Q: The target is the PhnB-like domain-containing protein from Cellulosimicrobium. The site's most distinctive feature is a tryptophan in a loop, with an aspartate close by in a strand. The binder is a nanobody. Here are the two sequences, each numbered sequentially along the chain shown.
Target sequence: MTVQLSPYLTFGGNAREAIEFYGAVFGAEPDVDTYASVGPVDDPSQADQVMHSQVDVPGVGAVMASDVPPGMPVSVNPSIALSGGPDESERLHEWFAALSDGGTNAMPIETAPWGDEFGMVTDRFGVVWMVNVAGSAPAS
Starting nanobody: EVQLVESGGGLVQAGGSLGLSCSASGLDFSMRAMGWYRQAPGKQREFVARITFIGSIVYADTVKGRFTISRDNAKNTVYLQMNSLKPEDTAVYYCSSIDLLGEEYWGQGTLVTVSS

Here is the predicted structure of the unmutated complex.
């Protein structure tokens, strides 16, 4: 087993909805453990909240999510970048469109002035995604 | 004022190597592409390489495998390592910057001459 780097996203109660959304975006089944499923809970309102969840995207990596306990502050989640070459363009465009559904502040995925395709969106869960497709050399 | 200043040009024999530098002042490397273009006598300026703020790198087919673009954000400097040089690589090499709004900046260029 090699070293892995995975974004771990935190939420205030909607991590299940988030990880199911990412599962739909990436075409992979999420795995979800609730606080109740892994042991006794002190606060019954936390029982059905997500202790850990993830989506494994073949050939790419994993996105993980959990709900923090009630009353605890939710950390600002990182921006996540998805990048690939021209042979990944169709998949990256499809992922961008799916991430944009219900999102805000979209910069549409379009050819940037330097020639790559680039887009940015805040998804419906407040997570910022950047998507880049490496472009060809400009004509001049 | 934004300035891009190239250095490292010179005369080199075919098969040799040369490293170019581009020092930027008045801008940082966020939300933009930094790049290299070149112009041989009597020809149009042509793209050589770019590196973007998210680490995307593109090379022209004619230099792929021989040239390497890189950057050092702390020094505000972009590099072009040129290996296996050919006479066809003879040109004035220009550093460039272009941001998401399309604002362009160019250096004055540094001459590279590759002798047979």
């Amino acid at each position: 087993m090699t070293v892995q780097l995975s974004p771990y996203l935190t939420f205030g109660g909607n991590a299940r909805e988030a990880i199911e959304f990412y599962g739909a975006v990436f075409g992979a089944e999420p795995d979800v453990d609730t606080y109740a499923s892994v042991g006794p809970v002190d606060d019954p309102s936390q029982a059905d909240q997500v202790m850990h969840s993830q989506v494994d995207v073949p050939g790419v990596g994993a996105v993980m999510a959990s709900d923090v306990p009630p009353g605890m502050p939710v950390s600002v989640n990182p921006s996540i970048a998805l990048s690939g070459g021209p042979d990944e363009s169709e998949r990256l465009h499809e992922w961008f469109a799916a991430l944009s559904d219900g999102g805000t502040n979209a910069m549409p995925i379009e050819t940037a002035p330097w020639g790559d395709e680039f887009g940015m969106v805040t998804d419906r869960f407040g997570v910022v995604w950047m998507v880049n497709v490496a472009g060809s050399a400009p004509a001049s | 004022e934004v300035q891009l200043v190239e250095s490292g040009g010179g005369l080199v024999q075919a098969g040799g190597s040369l490293g170019l530098s581009c020092s930027a002042s008045g801008l940082d490397f966020s939300m933009r592409a930094m790049g290299w273009y070149r112009q041989a006598p009597g020809k149009q300026r042509e793209f050589v390489a770019r590196i973007t703020f998210i680490g995307s790198i593109v090379y022209a087919d004619t230099v792929k495998g021989r040239f390497t673009i890189s950057r050092d954000n702390a020094k505000n400097t972009v590099y072009l390592q040129m290996n296996s040089l050919k006479p066809e690589d003879t040109a004035v090499y220009y550093c460039s910057s272009i941001d998401l709004l399309g604002e362009e900046y160019w250096g004055q260029g540094t001459l590279v001459t590759v002798s047979s």
How does the starting design meet that tryptophan?

A: The tryptophan is W114, and much of the nanobody gathers around it. From the binder, A33 in CDR1, R50, T52 and F53 in CDR2, and I98 and L100 in CDR3 all lie against it. R50 also forms a salt bridge with the target's D116, and I54 reaches the target's F118 and N132. At the edge, framework residue F47 rests on A137 and P138 of the target. All of this, the poses and the verdicts on binding alike, is computed from predicted complexes; none of it is measured.

Q: Take T52N/G55F, both in CDR2. What changes?

A: T52 rests on the target's W114, while G55 has no steady contact. The variant is computed to be favorable and becomes the incumbent. N52 stays on W114 and adds hydrogen bonds to D116 and N132, while the binder's S56 gives up its own bond to D116. Asparagine's polar amide probably suits these polar target residues. F55 still touches nothing steadily, so its share is unclear.

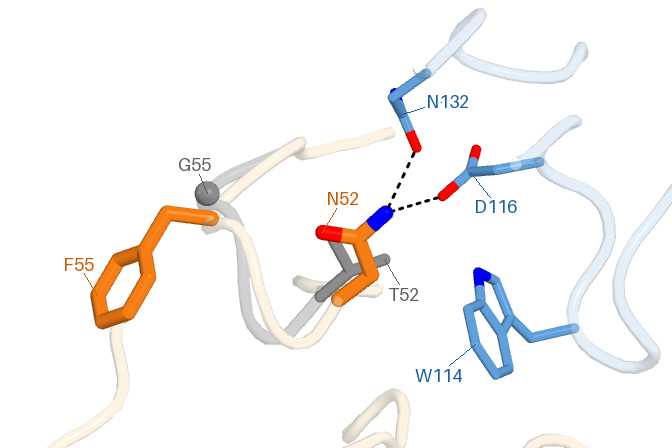
T52N and G55F, with old side chains in gray, new ones in orange and target residues W114, D116 and N132 in blue. Each close-up shows one of several predicted models, with close polar atoms joined by dashes; the description keeps to bonds found in a majority of the models.

Q: Next is Y59L/I98Y/D99E, with one substitution at the end of CDR2 and two in CDR3.

A: In the incumbent, I98 sits against the target's P113 and W114. D99 makes only light contact with the same pair, and Y59 grazes A137. Predicted binding is weaker, so the incumbent stays. Y98 keeps W114 but loses P113, while L59 and E99 touch what their predecessors did. A bulkier, more polar side chain at 98 may fit this nonpolar spot less well, though three changes came together.

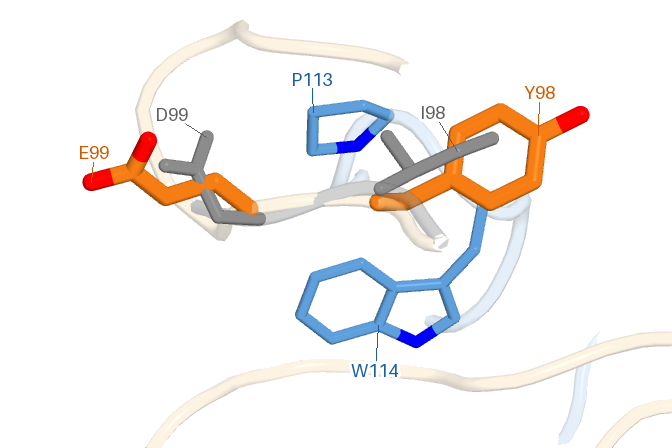
I98Y and D99E beside target residues P113 and W114.

Q: And D99N/L100F, side by side in CDR3?

A: D99 has only slight contact with P113 and W114, and L100 lies on the target's M107 and W114. The variant scores above the incumbent and replaces it. F100 keeps both of those neighbors and adds A112 and F118, whereas N99 touches no more than D99 did. A larger, aromatic side chain plausibly covers more of this greasy surface, but removing the charge at 99 could also contribute.

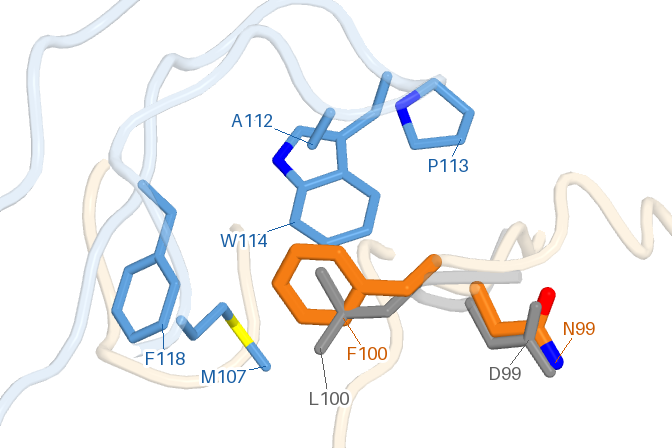
L100F and D99N among target residues M107, A112, P113, W114 and F118.

Q: What about I54L/G102T, in CDR2 and CDR3?

A: I54 packs against the target's F118 and N132, and G102 lightly meets P113. Predicted binding is essentially unchanged, so the incumbent is kept. L54 and T102 have the same partners as before. Leucine and isoleucine are equal in size and both nonpolar, which is consistent with so even a result.

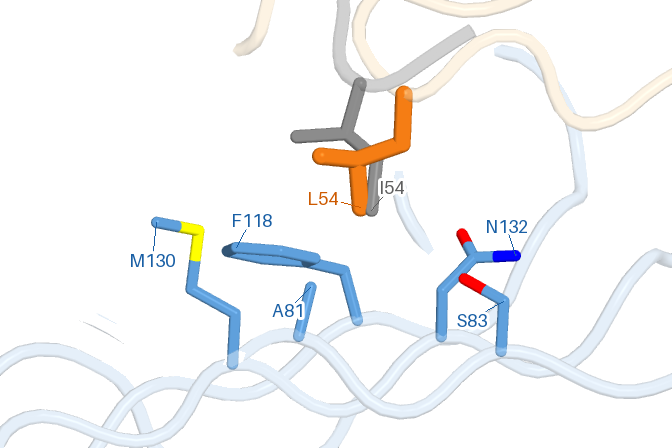
I54L near target residues A81, S83, F118, M130 and N132.

Q: Suppose the same pair is joined by a CDR1 substitution, giving M31E/I54L/G102T.

A: M31 only skims W114; I54 and G102 start from the contacts just described. This variant is computed to be favorable and becomes the incumbent. L54 now reaches A81 and M130 as well as F118 and N132, while T102 still brushes P113. E31 has no steady contact at all. Since the pair without M31E makes no difference, the gain seems to depend on E31, but the contacts do not show how.

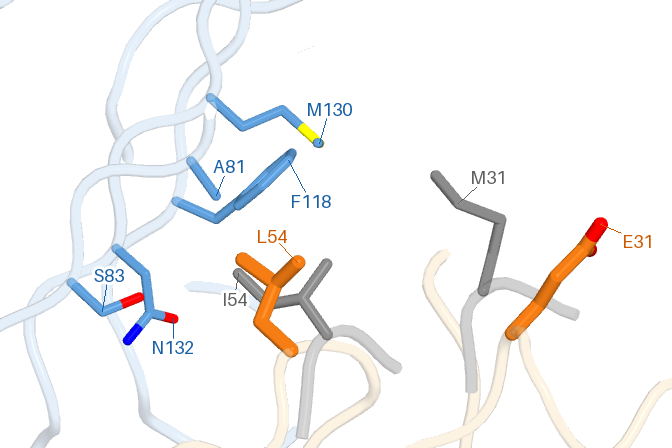
I54L and M31E, with target residues A81, S83, F118, M130 and N132.

Q: Now A33V/Y59F/F100I, one substitution in each CDR.

A: A33 rests on W114, Y59 lightly on A137, and F100 on A112, W114 and F118. The variant scores below the incumbent and is dropped. I100 holds W114 and picks up M107 but loses A112 and F118. Elsewhere N52 leaves W114, I98 leaves P113 and V58 leaves A137, while R50 gains a hydrogen bond to the backbone of S136 and Y37 gains P138. Isoleucine is nonpolar but lacks an aromatic ring, which may be part of the loss.

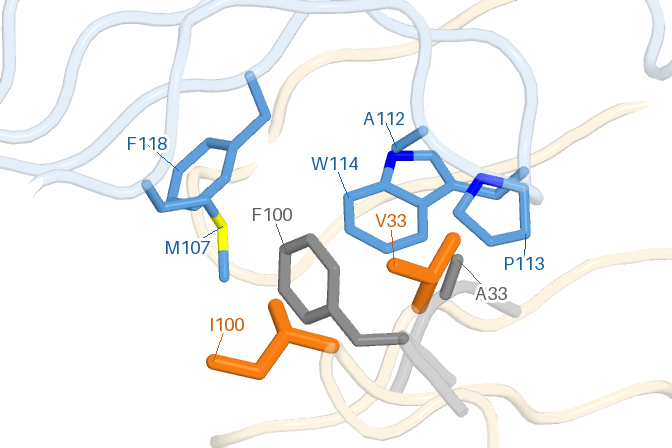
F100I and A33V around target residues M107, A112, P113, W114 and F118.

Q: How does L54M/I98S/F100N do?

A: These three cover much of the nonpolar contact: L54 on A81, F118, M130 and N132, I98 on P113 and W114, and F100 on A112, W114 and F118. Predicted binding is far weaker, and the incumbent remains. The model no longer settles on a trustworthy placement, so no new contacts can be read. Putting polar serine and asparagine where nonpolar side chains met a nonpolar surface is a likely cause.

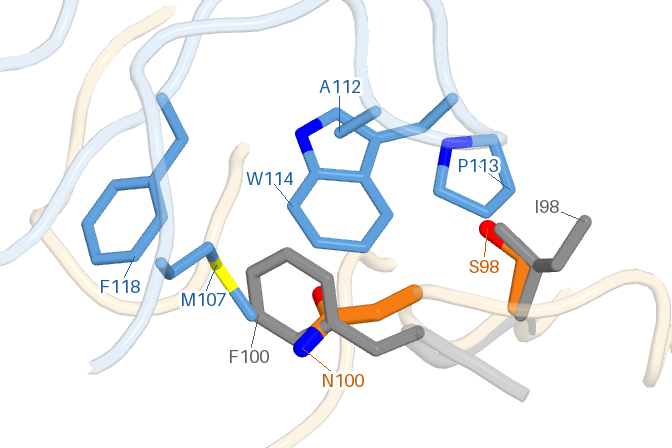
F100N and I98S laid onto the earlier design's pose, near target residues M107, A112, P113, W114 and F118.

Q: And R50L/L54V, both in CDR2?

A: R50 carries the salt bridge to D116, hydrogen-bonds to the backbone of W114, and lies against W114 and G115. L54 fills the patch formed by A81, F118, M130 and N132. The variant is computed to be strongly unfavorable and is not carried forward. Its predicted pose is too uncertain to interpret. Leucine has no charge to pair with D116, and valine is smaller than leucine; either could matter.

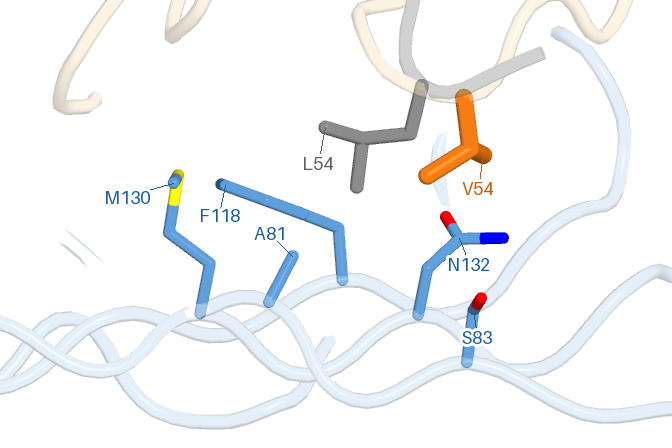
L54V beside target residues A81, S83, F118, M130 and N132.

Q: F53Y/F100W exchanges aromatics for aromatics. What then?

A: F53 lies on W114 and F118, and F100 on A112, W114 and F118. Predicted binding is weaker, so the incumbent stands. W100 actually gains M107 and P113, but Y53 loses F118 and L54 loses A81. Extra contacts at 100 evidently do not compensate; tyrosine's added polarity at 53 may be one reason.

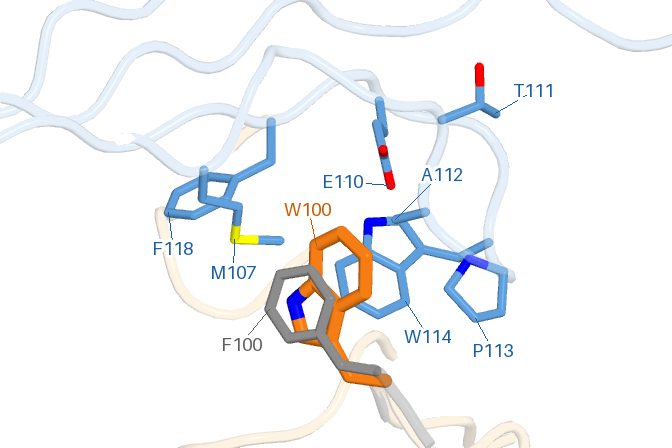
F100W with target residues M107, E110, T111, A112, P113, W114 and F118.

Q: Consider R50I/F53V/F100Y, two in CDR2 and one in CDR3.

A: R50 holds D116 and W114 as before, and F53 and F100 share W114 and F118, with F100 also on A112. The variant scores far below the incumbent, which is retained. No dependable pose emerges. Isoleucine cannot replace the arginine's charge, which probably hurts, although the other two changes may add to the damage.

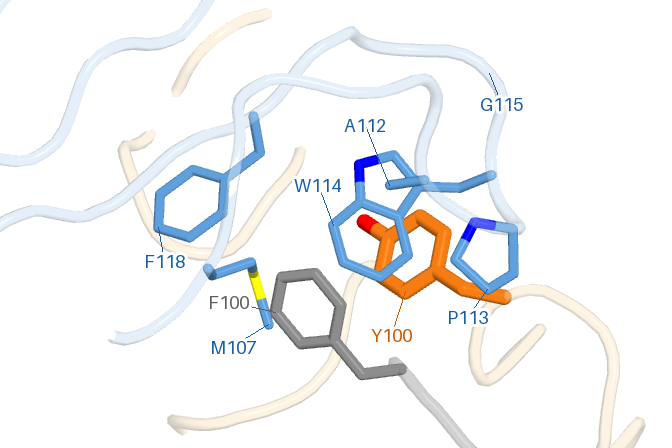
F100Y laid onto the earlier design's pose, with target residues M107, A112, P113, W114, G115 and F118.

Q: What does A33E/Y59Q do?

A: A33 is the small CDR1 residue against W114, and Y59 only grazes A137. The pair is computed to be unfavorable, and the incumbent is unchanged. Both new residues keep their predecessors' partners, so the contact list does not explain the drop. A larger, charged side chain may simply be less at ease against the tryptophan.

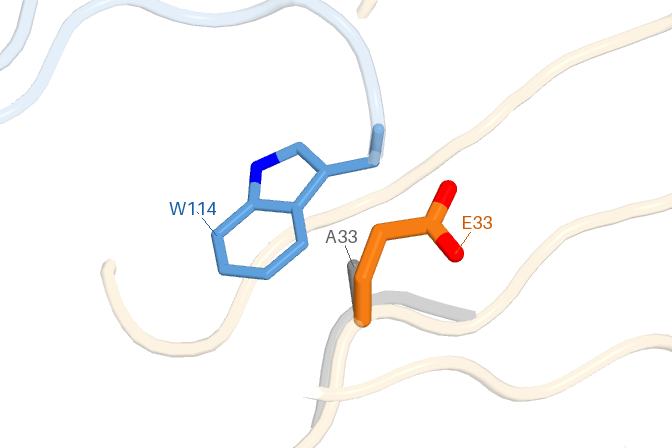
A33E facing target residue W114.

Q: And A33V/F100V?

A: Again A33 sits on W114, and F100 on A112, W114 and F118. Predicted binding is much weaker, and the variant is set aside. V33 stays on W114, but V100 keeps only W114 from the old set and adds M107. N52 loses W114, I98 loses P113 and V58 loses A137, while R50 gains a bond to the backbone of S136. Valine is much smaller than phenylalanine, so it probably covers this patch poorly.

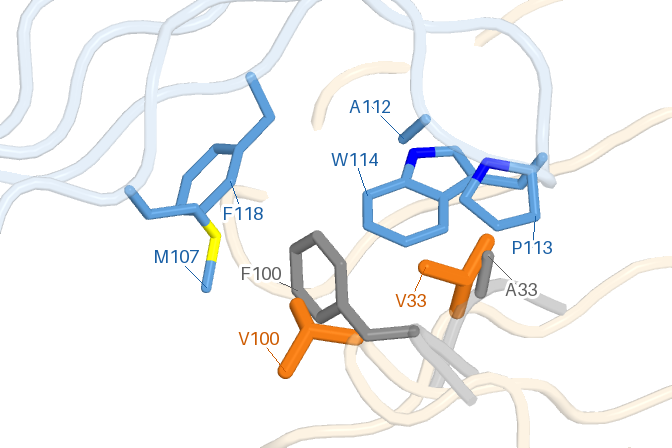
F100V and A33V, with target residues M107, A112, P113, W114 and F118.

Q: R50P/N52R changes two CDR2 positions near D116. What happens?

A: R50 makes the salt bridge to D116, and N52 hydrogen-bonds to D116 and N132 while resting on W114. The variant scores far below the incumbent and goes no further. The placement is not reliable enough to describe. The arginine at 52 evidently does not make up for the one lost at 50, where uncharged proline cannot form a salt bridge.

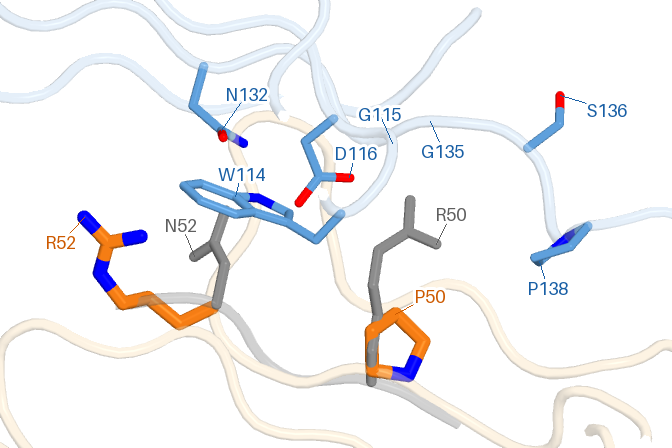
R50P and N52R laid onto the earlier design's pose, near target residues W114, G115, D116, N132, G135, S136 and P138.

Q: How about V58I/F100N?

A: V58 in CDR2 leans on A137, and F100 on A112, W114 and F118. Predicted binding falls sharply, leaving the incumbent in place. The pose cannot be trusted. Polar asparagine is a poor match for the nonpolar surface under F100, so it is the likelier culprit, but V58I is not tested apart from it.

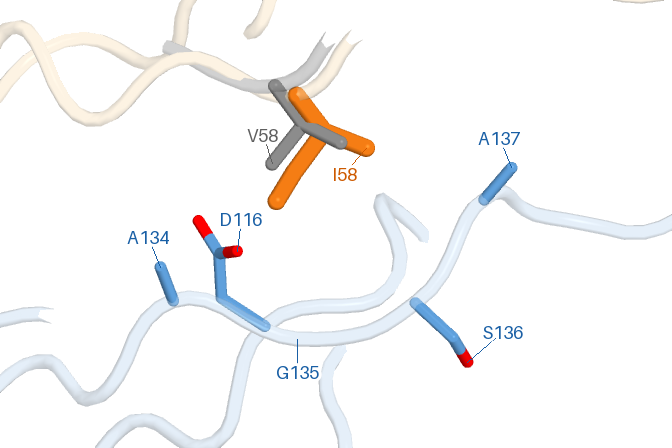
V58I with target residues D116, A134, G135, S136 and A137.

Q: F53M/L54A/Y59A alters three CDR2 residues. And the result?

A: F53 covers W114 and F118, L54 covers A81, F118, M130 and N132, and Y59 brushes A137. The variant is computed to be highly unfavorable, so the incumbent is kept. Here too the model finds no convincing pose. Alanine's small side chain leaves much less nonpolar surface at 54, a plausible contributor.

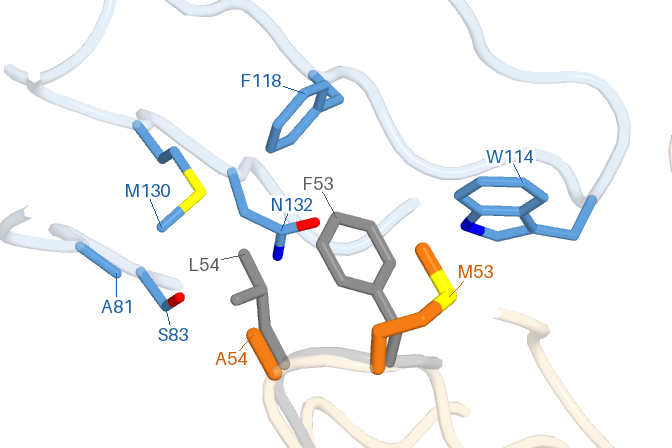
L54A and F53M laid onto the earlier design's pose, with target residues A81, S83, W114, F118, M130 and N132.

Q: Finally, N52T/L54I puts back two of the starting residues. Where does that leave things?

A: N52 bonds to D116 and N132 and rests on W114; L54 reaches A81, F118, M130 and N132. The variant scores far below the incumbent, which stands. T52 keeps only W114, and I54 keeps only F118 and N132, though S56 regains a hydrogen bond to D116. Losing polar contacts at 52 and nonpolar ones at 54 probably both count, but the two are not separated.

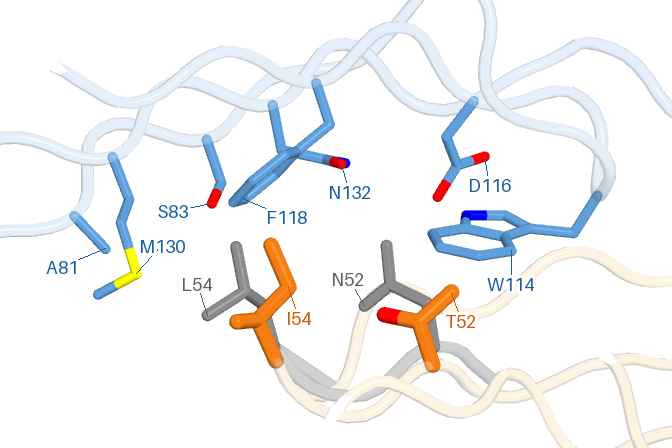
L54I and N52T among target residues A81, S83, W114, D116, F118, M130 and N132.

Q: Which design is best overall, and how does it differ from the start?

A: The best is the incumbent that arose with M31E/I54L/G102T. It carries M31E/T52N/I54L/G55F/D99N/L100F/G102T, and its predicted binding is far stronger than the starting design's. Confidence in its modelled interface is only moderate.
Best design: EVQLVESGGGLVQAGGSLGLSCSASGLDFSERAMGWYRQAPGKQREFVARINFLFSIVYADTVKGRFTISRDNAKNTVYLQMNSLKPEDTAVYYCSSINFLTEEYWGQGTLVTVSS

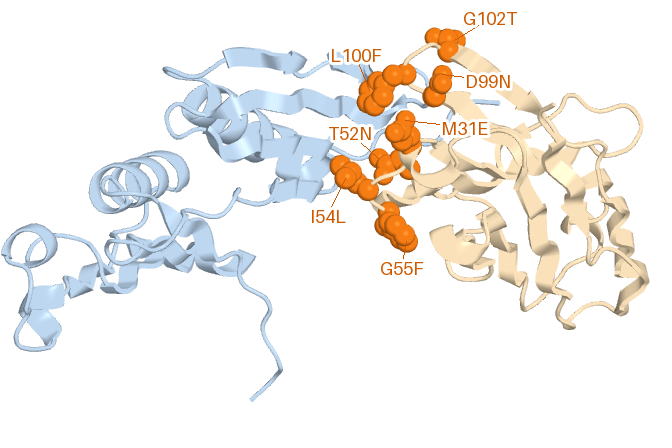
The whole final complex, with the target in pale blue, the binder in pale orange and the side chains that differ from the start as orange spheres.

Q: What, then, does this target want from a binder?

A: The predictions favor a nonpolar surface around W114 with a few well-placed polar groups. At 50 they favor arginine, which pairs with D116; leucine, isoleucine and proline all come with steep losses, though always alongside other changes. At 52 they favor asparagine, which can bond to D116 and N132.

For the patch around F118, phenylalanine is favored at 53 and 100. Every replacement tried in the incumbent's F100 sits in a losing variant, including larger tryptophan and more polar tyrosine, so neither size nor aromaticity alone is enough. Leucine suits 54, although isoleucine is no worse in one background.

Against W114, small alanine at 33 and nonpolar isoleucine at 98 are best left alone. V58 and F47 support the edge at A137, but V58 is tested only in company and F47 not at all. E31 appears helpful for reasons the contacts do not reveal.

What to avoid is removing the charge at 50, or placing small or polar side chains where the binder covers F118. Because most substitutions were combined, these are leanings, not proofs, and whether any of these designs really binds remains unknown.